Researcher: The target is an SRPBCC family protein from an unclassified Nocardia.

Target sequence: MGSIKKEIVVEAPVDDVWAIIRDFGQGPIRMAPGYVTECRLDDPGVRVATFVNGTVLRERLIALDEAEHRFVYSIVGDSVAPVHNNASMQVFPHDNGSRFVWIHDVLPDELAVAFGVGMDEGLRVFKETVEGAVTAKS

Starting minibinder: SEEAREIDRLLREVAENAKSPLIRKAARTAKANKFPVPRDYKEYFEKLVEQLDDPAQRESALAAIFVLLFSLRDGGGEDARYIAAVLDELERRS

A model of the two together, with the target as the first chain:
Amino acid sequence: MGSIKKEIVVEAPVDDVWAIIRDFGQGPIRMAPGYVTECRLDDPGVRVATFVNGTVLRERLIALDEAEHRFVYSIVGDSVAPVHNNASMQVFPHDNGSRFVWIHDVLPDELAVAFGVGMDEGLRVFKETVEGAVTAKS
Amino acid sequence: SEEAREIDRLLREVAENAKSPLIRKAARTAKANKFPVPRDYKEYFEKLVEQLDDPAQRESALAAIFVLLFSLRDGGGEDARYIAAVLDELERRS
């Protein structure tokens, strides 16, 4: 079974980071502007995100836990065809900022490293975006 | 573009005809997938190619390499040249 976990420290309050993640319809654009170019809802539980290279990810909402700051989704199409995918994003306090944890569990196992590469770029853009917004407010 | 069609043909040929069974498997698995591509993708390829030397990481690194190659196949001339160079390197190692 393939599993990949990435985490970053973000110099922003937990509530600011969570406000982006919890926004199912616009979260991907807010997380990674310029990397994600479009996101729309097909229905309340399915979002469709388009990336700058033309990749389209169809994602089903599995859980949104406000108390735990935990969001769970699954990639169900269109540009990728894993046999199984479950993903979670969770926000924790960390000093004066946040620790953001992103996990993908996938089959077949060999796709896990490829998911990790895309996650790294998403995380790089996310950190820059969120920290840039905090700096502009201060 | 003519370059994109050429690269697509090379990638499909590798999936069907590469000498290495591991390379064929990686290419066939990747063929069905188009992943988001990092802007600085060359750095990721360099790291993945290094992982080929570790038997524990080799299969997963090959899979990720081919997923990224297939995800870049619609790119411009520099991407196409880079894809060709990576494929040549993989063949030399096989």

Modeller: All structures and outcomes here are computed predictions, untested by experiment.

Researcher: Does binding survive the binder mutations F35→W, P36→H, Y44→K and V67→A intact?

Modeller: No, it is predicted to weaken greatly. Originally, the binder's loop residue F35 nestles against target V80, L111, A114 and F115, and P36 against target Y35, F51 and T55. Y44 and V67 meet the target helix. The variant has no reliable pose, so the damage cannot be traced.

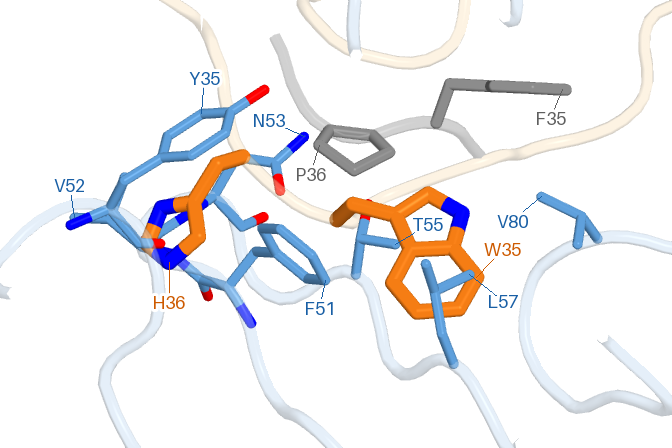
F35→W and P36→H on the earlier pose near target Y35, F51 and V80, with old side chains gray, new ones orange and target residues blue. These views use one predicted model apiece and draw its polar contacts as dashes; the description keeps to bonds found in a majority of the models.

Researcher: Are S60→G and L68→F, in helix 4, enhancing, reducing or neutral for affinity?

Modeller: Enhancing, by prediction, and this becomes the current lead. L68 touches target V117, while F68 also reaches A114, plausibly covering more nonpolar surface. Position 60 only grazes the target either way.

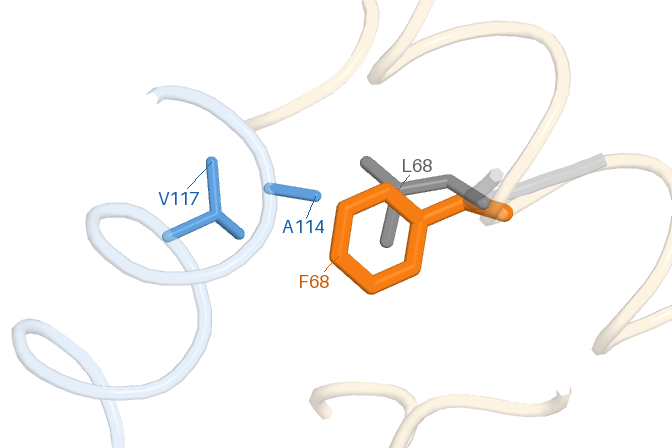
L68→F beside target A114 and V117.

Researcher: How does K34→F with F68→L rank against the current lead?

Modeller: About level in predicted binding, so neither is kept. F34 loses lysine's hydrogen bond to the target's N53 backbone, but lies along N53, G54, T55 and S79 and retains its own backbone bonds. L68 gives up target A114. Gains and losses may cancel.

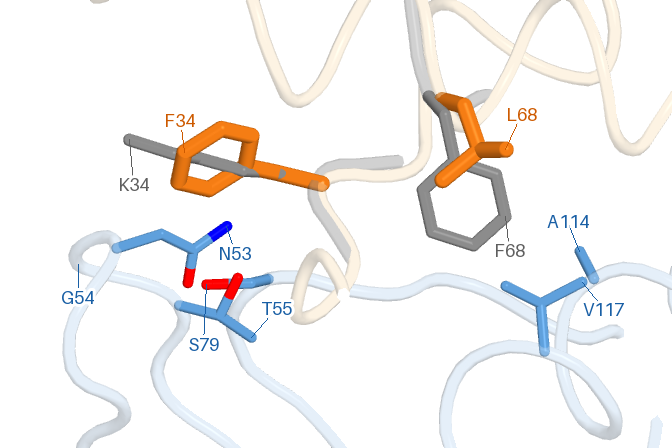
K34→F and F68→L with target N53, G54, T55, S79, A114 and V117.

Researcher: Are the loop mutations P36→T and P38→Y an improvement?

Modeller: No, a large predicted regression, with no dependable pose. P36 normally rests on target Y35, F51 and T55, and P38 on target E121. Prolines restrict the backbone, so these may hold the loop in its binding shape.

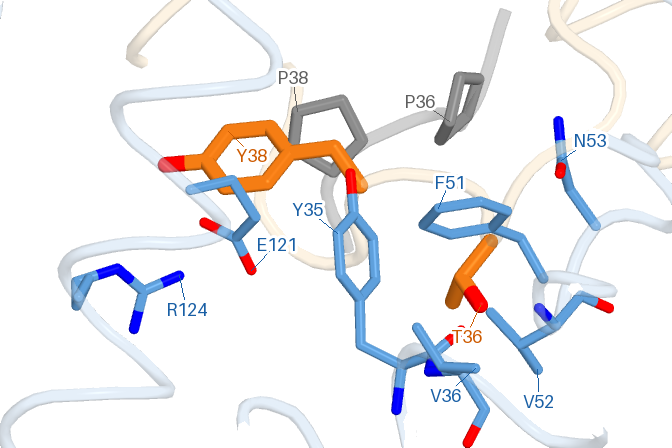
P36→T and P38→Y on the earlier pose near target Y35, F51 and E121.

Researcher: If K25→R in helix 2 and A63→Y in helix 4 are the only differences, does binding stay the same?

Modeller: No, it is expected to decrease. R25 loses lysine's glancing touch on target E110, and Y63 meets E110 just as alanine does. The ring adds bulk without a new partner, though the contacts don't settle the cause.

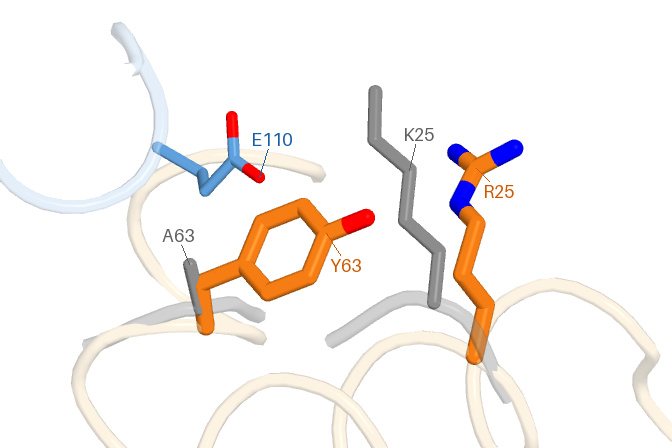
A63→Y and K25→R near target E110.

Researcher: Does binding withstand K25→M, F35→W, V67→H and F68→E?

Modeller: No, predicted binding falls sharply and the pose becomes uncertain. V67 and F68 ordinarily cover target A114 and V117, a nonpolar patch that probably suits neither histidine nor charged glutamate. Tryptophan may also crowd F35's site, but is never tested alone.

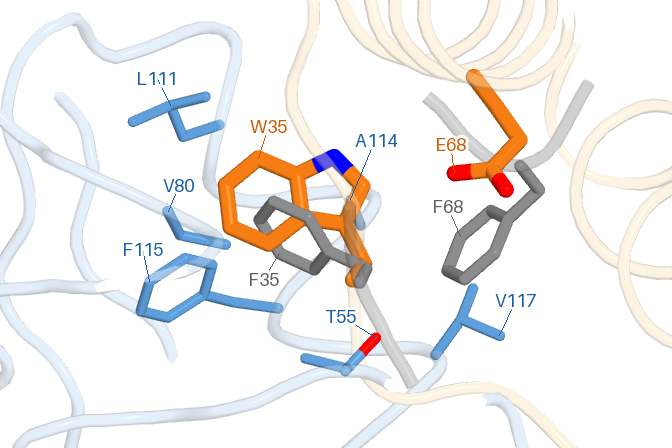
F35→W and F68→E near target V80, A114, F115 and V117.

Researcher: How would you classify Y41→W with E46→Y, in helix 3?

Modeller: Neutral for predicted affinity, and not carried forward. Neither position holds a steady target contact, before or after. Nearby, binder R39 gains a salt bridge to target E128, without evident benefit.

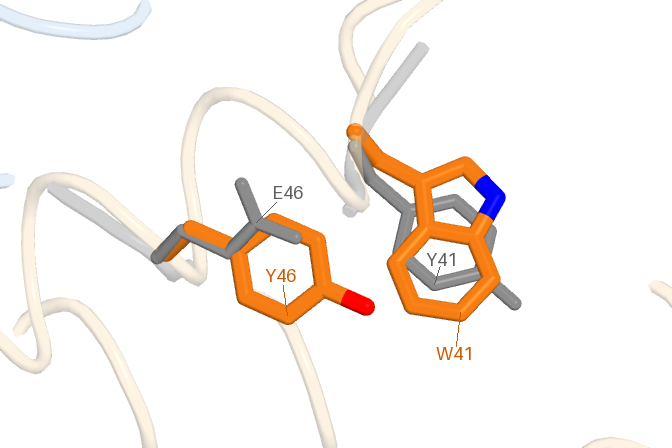
Y41→W and E46→Y, with no target residue close enough to draw.

Researcher: Where do the loop mutations A32→M and F35→M rank?

Modeller: Roughly level with the current lead in the predictions, so it stays. M32, like alanine, merely brushes the target. M35 keeps phenylalanine's contacts with target V80, A114 and F115, suggesting that a flexible hydrophobic chain can replace the ring.

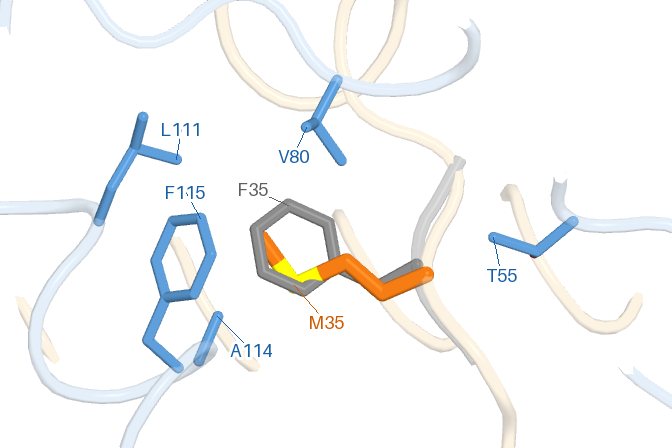
F35→M among target T55, V80, L111, A114 and F115.

Researcher: Do D8→N, T29→Q, F35→M and Y82→L improve binding?

Modeller: No, they are a predicted regression. In helix 2, Q29 trades threonine's contact with target L111 for a hydrogen bond to E110. M35 this time misses target A114, and binder Y44 loses its hydrogen bond to target E121. Positions 8 and 82 sit outside the interface. Poorer nonpolar packing may outweigh the new bond.

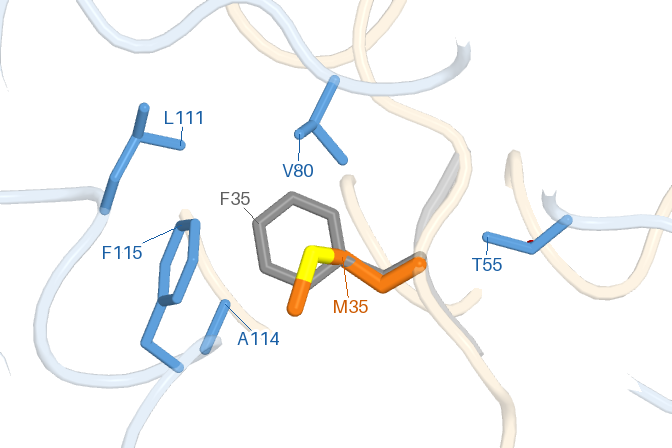
F35→M near target V80, A114 and F115.

Researcher: With only T29→N and A84→R, is binding unchanged?

Modeller: No, it is predicted to increase, making this the current lead. N29 also exchanges target L111 for a hydrogen bond to E110, while position 84, in helix 5, makes no lasting contact. Binder E59 no longer sits close to E110, which may ease repulsion, and binder R39 bonds to the target's G34 backbone. Neither mutation can claim sole credit.

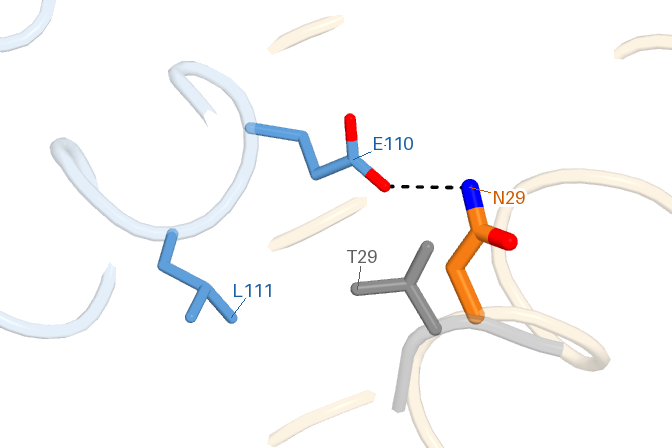
T29→N beside target E110 and L111.

Researcher: Does binding hold up under N29→Q, Y44→E, G60→A and F68→L?

Modeller: No, it weakens in the predictions. Q29 touches target E110 without asparagine's hydrogen bond. E44 loses tyrosine's bond to target E121 and puts a negative charge near D120. L68 loses target A114, while A60 still just skims V113. Several of these changes could contribute.

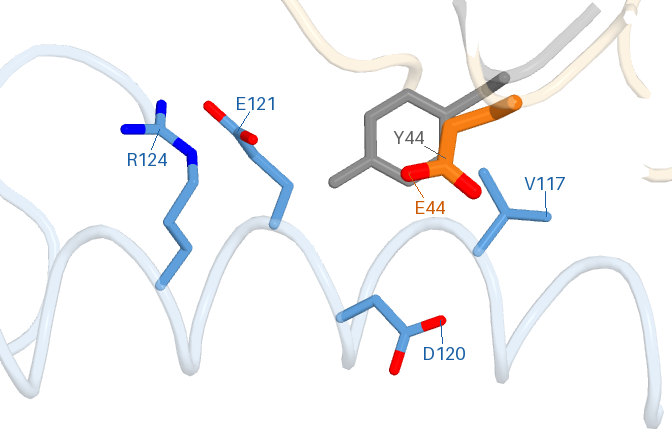
Y44→E near target V117, D120, E121 and R124.

Researcher: Which class fits A26→M, Y44→T, E59→R and Y82→F?

Modeller: Affinity-enhancing, as modelled, and all four enter the current lead. In helix 4, R59 forms salt bridges with target D109 and E110, where glutamate had no steady partner. M26, in helix 2, newly leans on E110. T44 keeps target V117 but loses E121, and F82 stays clear. Charge matching is an attractive explanation, though not isolated.

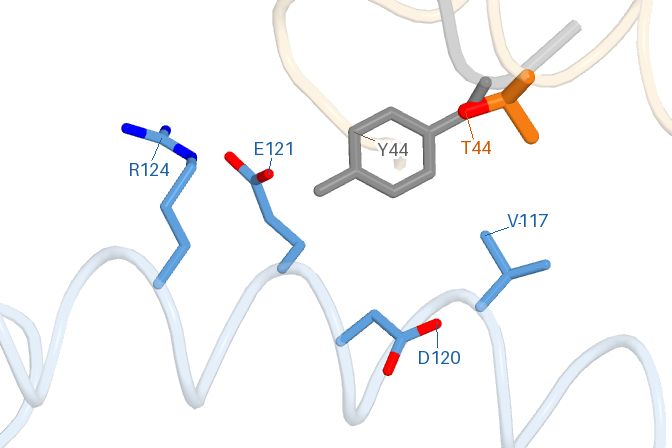
Y44→T near target V117, D120, E121 and R124.

Researcher: How does K25→L with A64→V rank?

Modeller: Far below the current lead in predicted binding. A64 fits against target V113 and A114, whereas V64 touches only V113, and binder V67 loses A114 too. The branched side chain may push the helices apart. However, L25 also loses its light touch on target E110, as binder M26 loses its packing there.

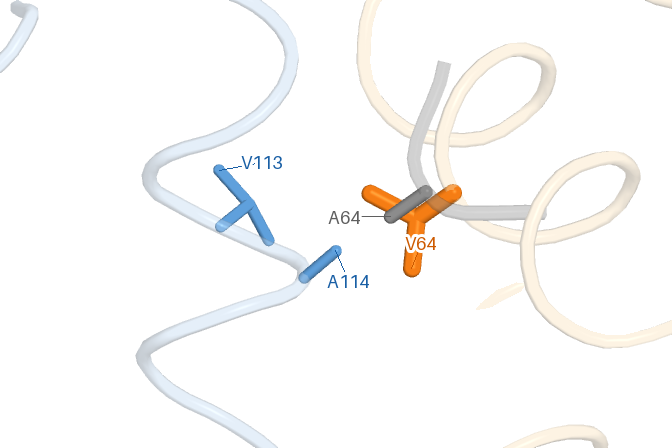
A64→V beside target V113 and A114.

Researcher: Are K34→E, F35→L, R39→N and A64→S an improvement?

Modeller: No, a severe predicted regression, leaving no trustworthy pose. Glutamate cannot donate K34's hydrogen bond to the target's N53 backbone, leucine may underfill F35's site, and serine brings a hydroxyl to target V113 and A114. R39 only grazes target E121 beforehand. These explanations remain inferences.

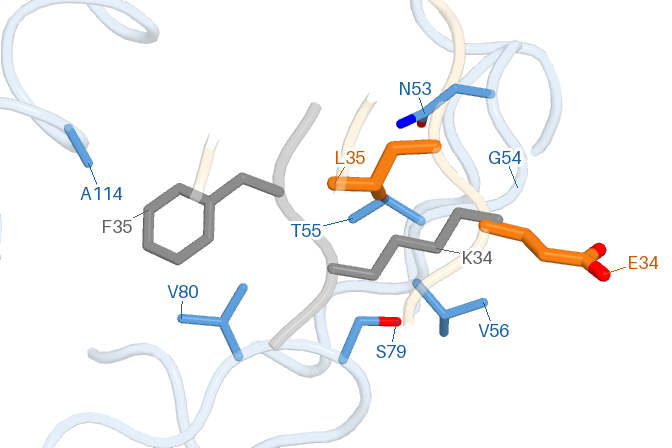
F35→L and K34→E on the earlier pose near target N53, T55, V80 and A114.

Researcher: If G60→S and F68→L are the only changes, does binding remain the same?

Modeller: No, it is expected to decrease. Restoring these starting residues costs both 68 and binder A64 their contact with target A114, while S60 hardly meets the target. This supports phenylalanine at 68, although glycine may also matter.

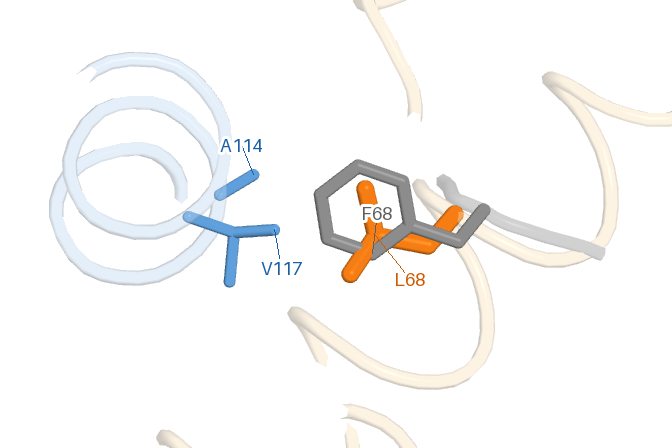
F68→L beside target A114 and V117.

Researcher: Does binding survive K25→S and R59→V?

Modeller: No, it is predicted to weaken greatly. V59 cannot form the salt bridges to target D109 and E110, and S25 and M26 both lose touch with E110. Removing two positive charges beside this acidic patch is the likely cause.

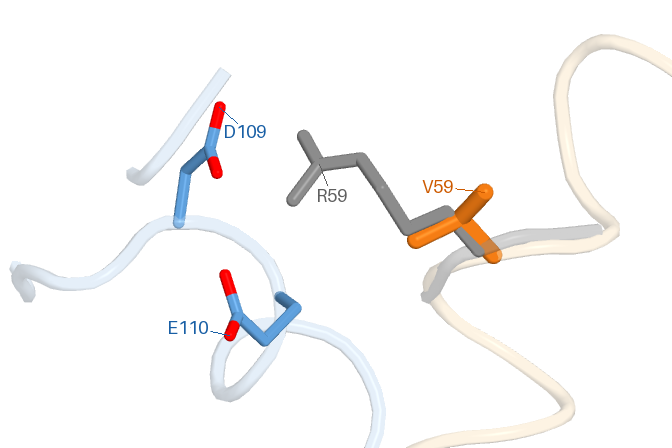
R59→V near target D109 and E110.

Researcher: Which design is best overall?

Modeller: The one carrying A26→M, T29→N, Y44→T, E59→R, S60→G, L68→F, Y82→F and A84→R. It is predicted to bind far better than the start, with a confidently modelled interface.

Its sequence is: SEEAREIDRLLREVAENAKSPLIRKMARNAKANKFPVPRDYKETFEKLVEQLDDPAQRRGALAAIFVFLFSLRDGGGEDARFIRAVLDELERRS

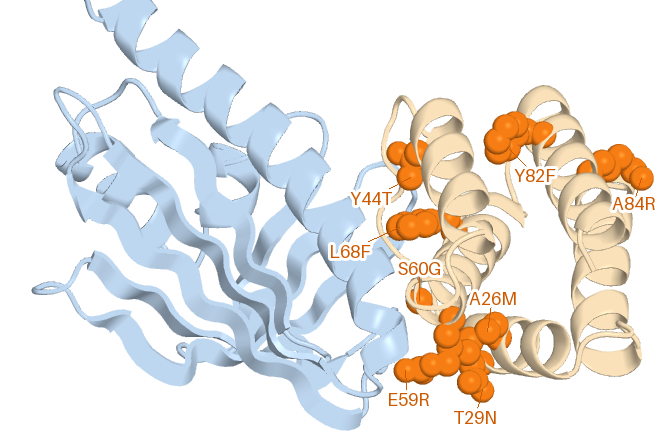
The final complex, target pale blue and binder pale orange, with side chains that differ from the start as orange spheres.

Researcher: What does this target want from a binder?

Modeller: The predictions favor a loop anchored by hydrogen bonds from binder residues 33 to 35 to target N53, T55, S79 and A81. Position 35 suits phenylalanine against target V80, A114 and F115, with methionine sometimes tolerated, and 36 and 38 are best left as proline.

Along target V113, A114 and V117, they favor small alanine at binder position 64, valine at 67 and phenylalanine at 68. Near target D109 and E110, they favor arginine at 59, alanine at 63, and perhaps methionine at 26 and asparagine at 29. Every variant replacing K25 fares worse, though always alongside other mutations.

They disfavor extra bulk at 35 or 64, polar groups on the nonpolar patch, and acidic side chains facing target E110 or D120. Since these mutations come in groups, each preference is an inference.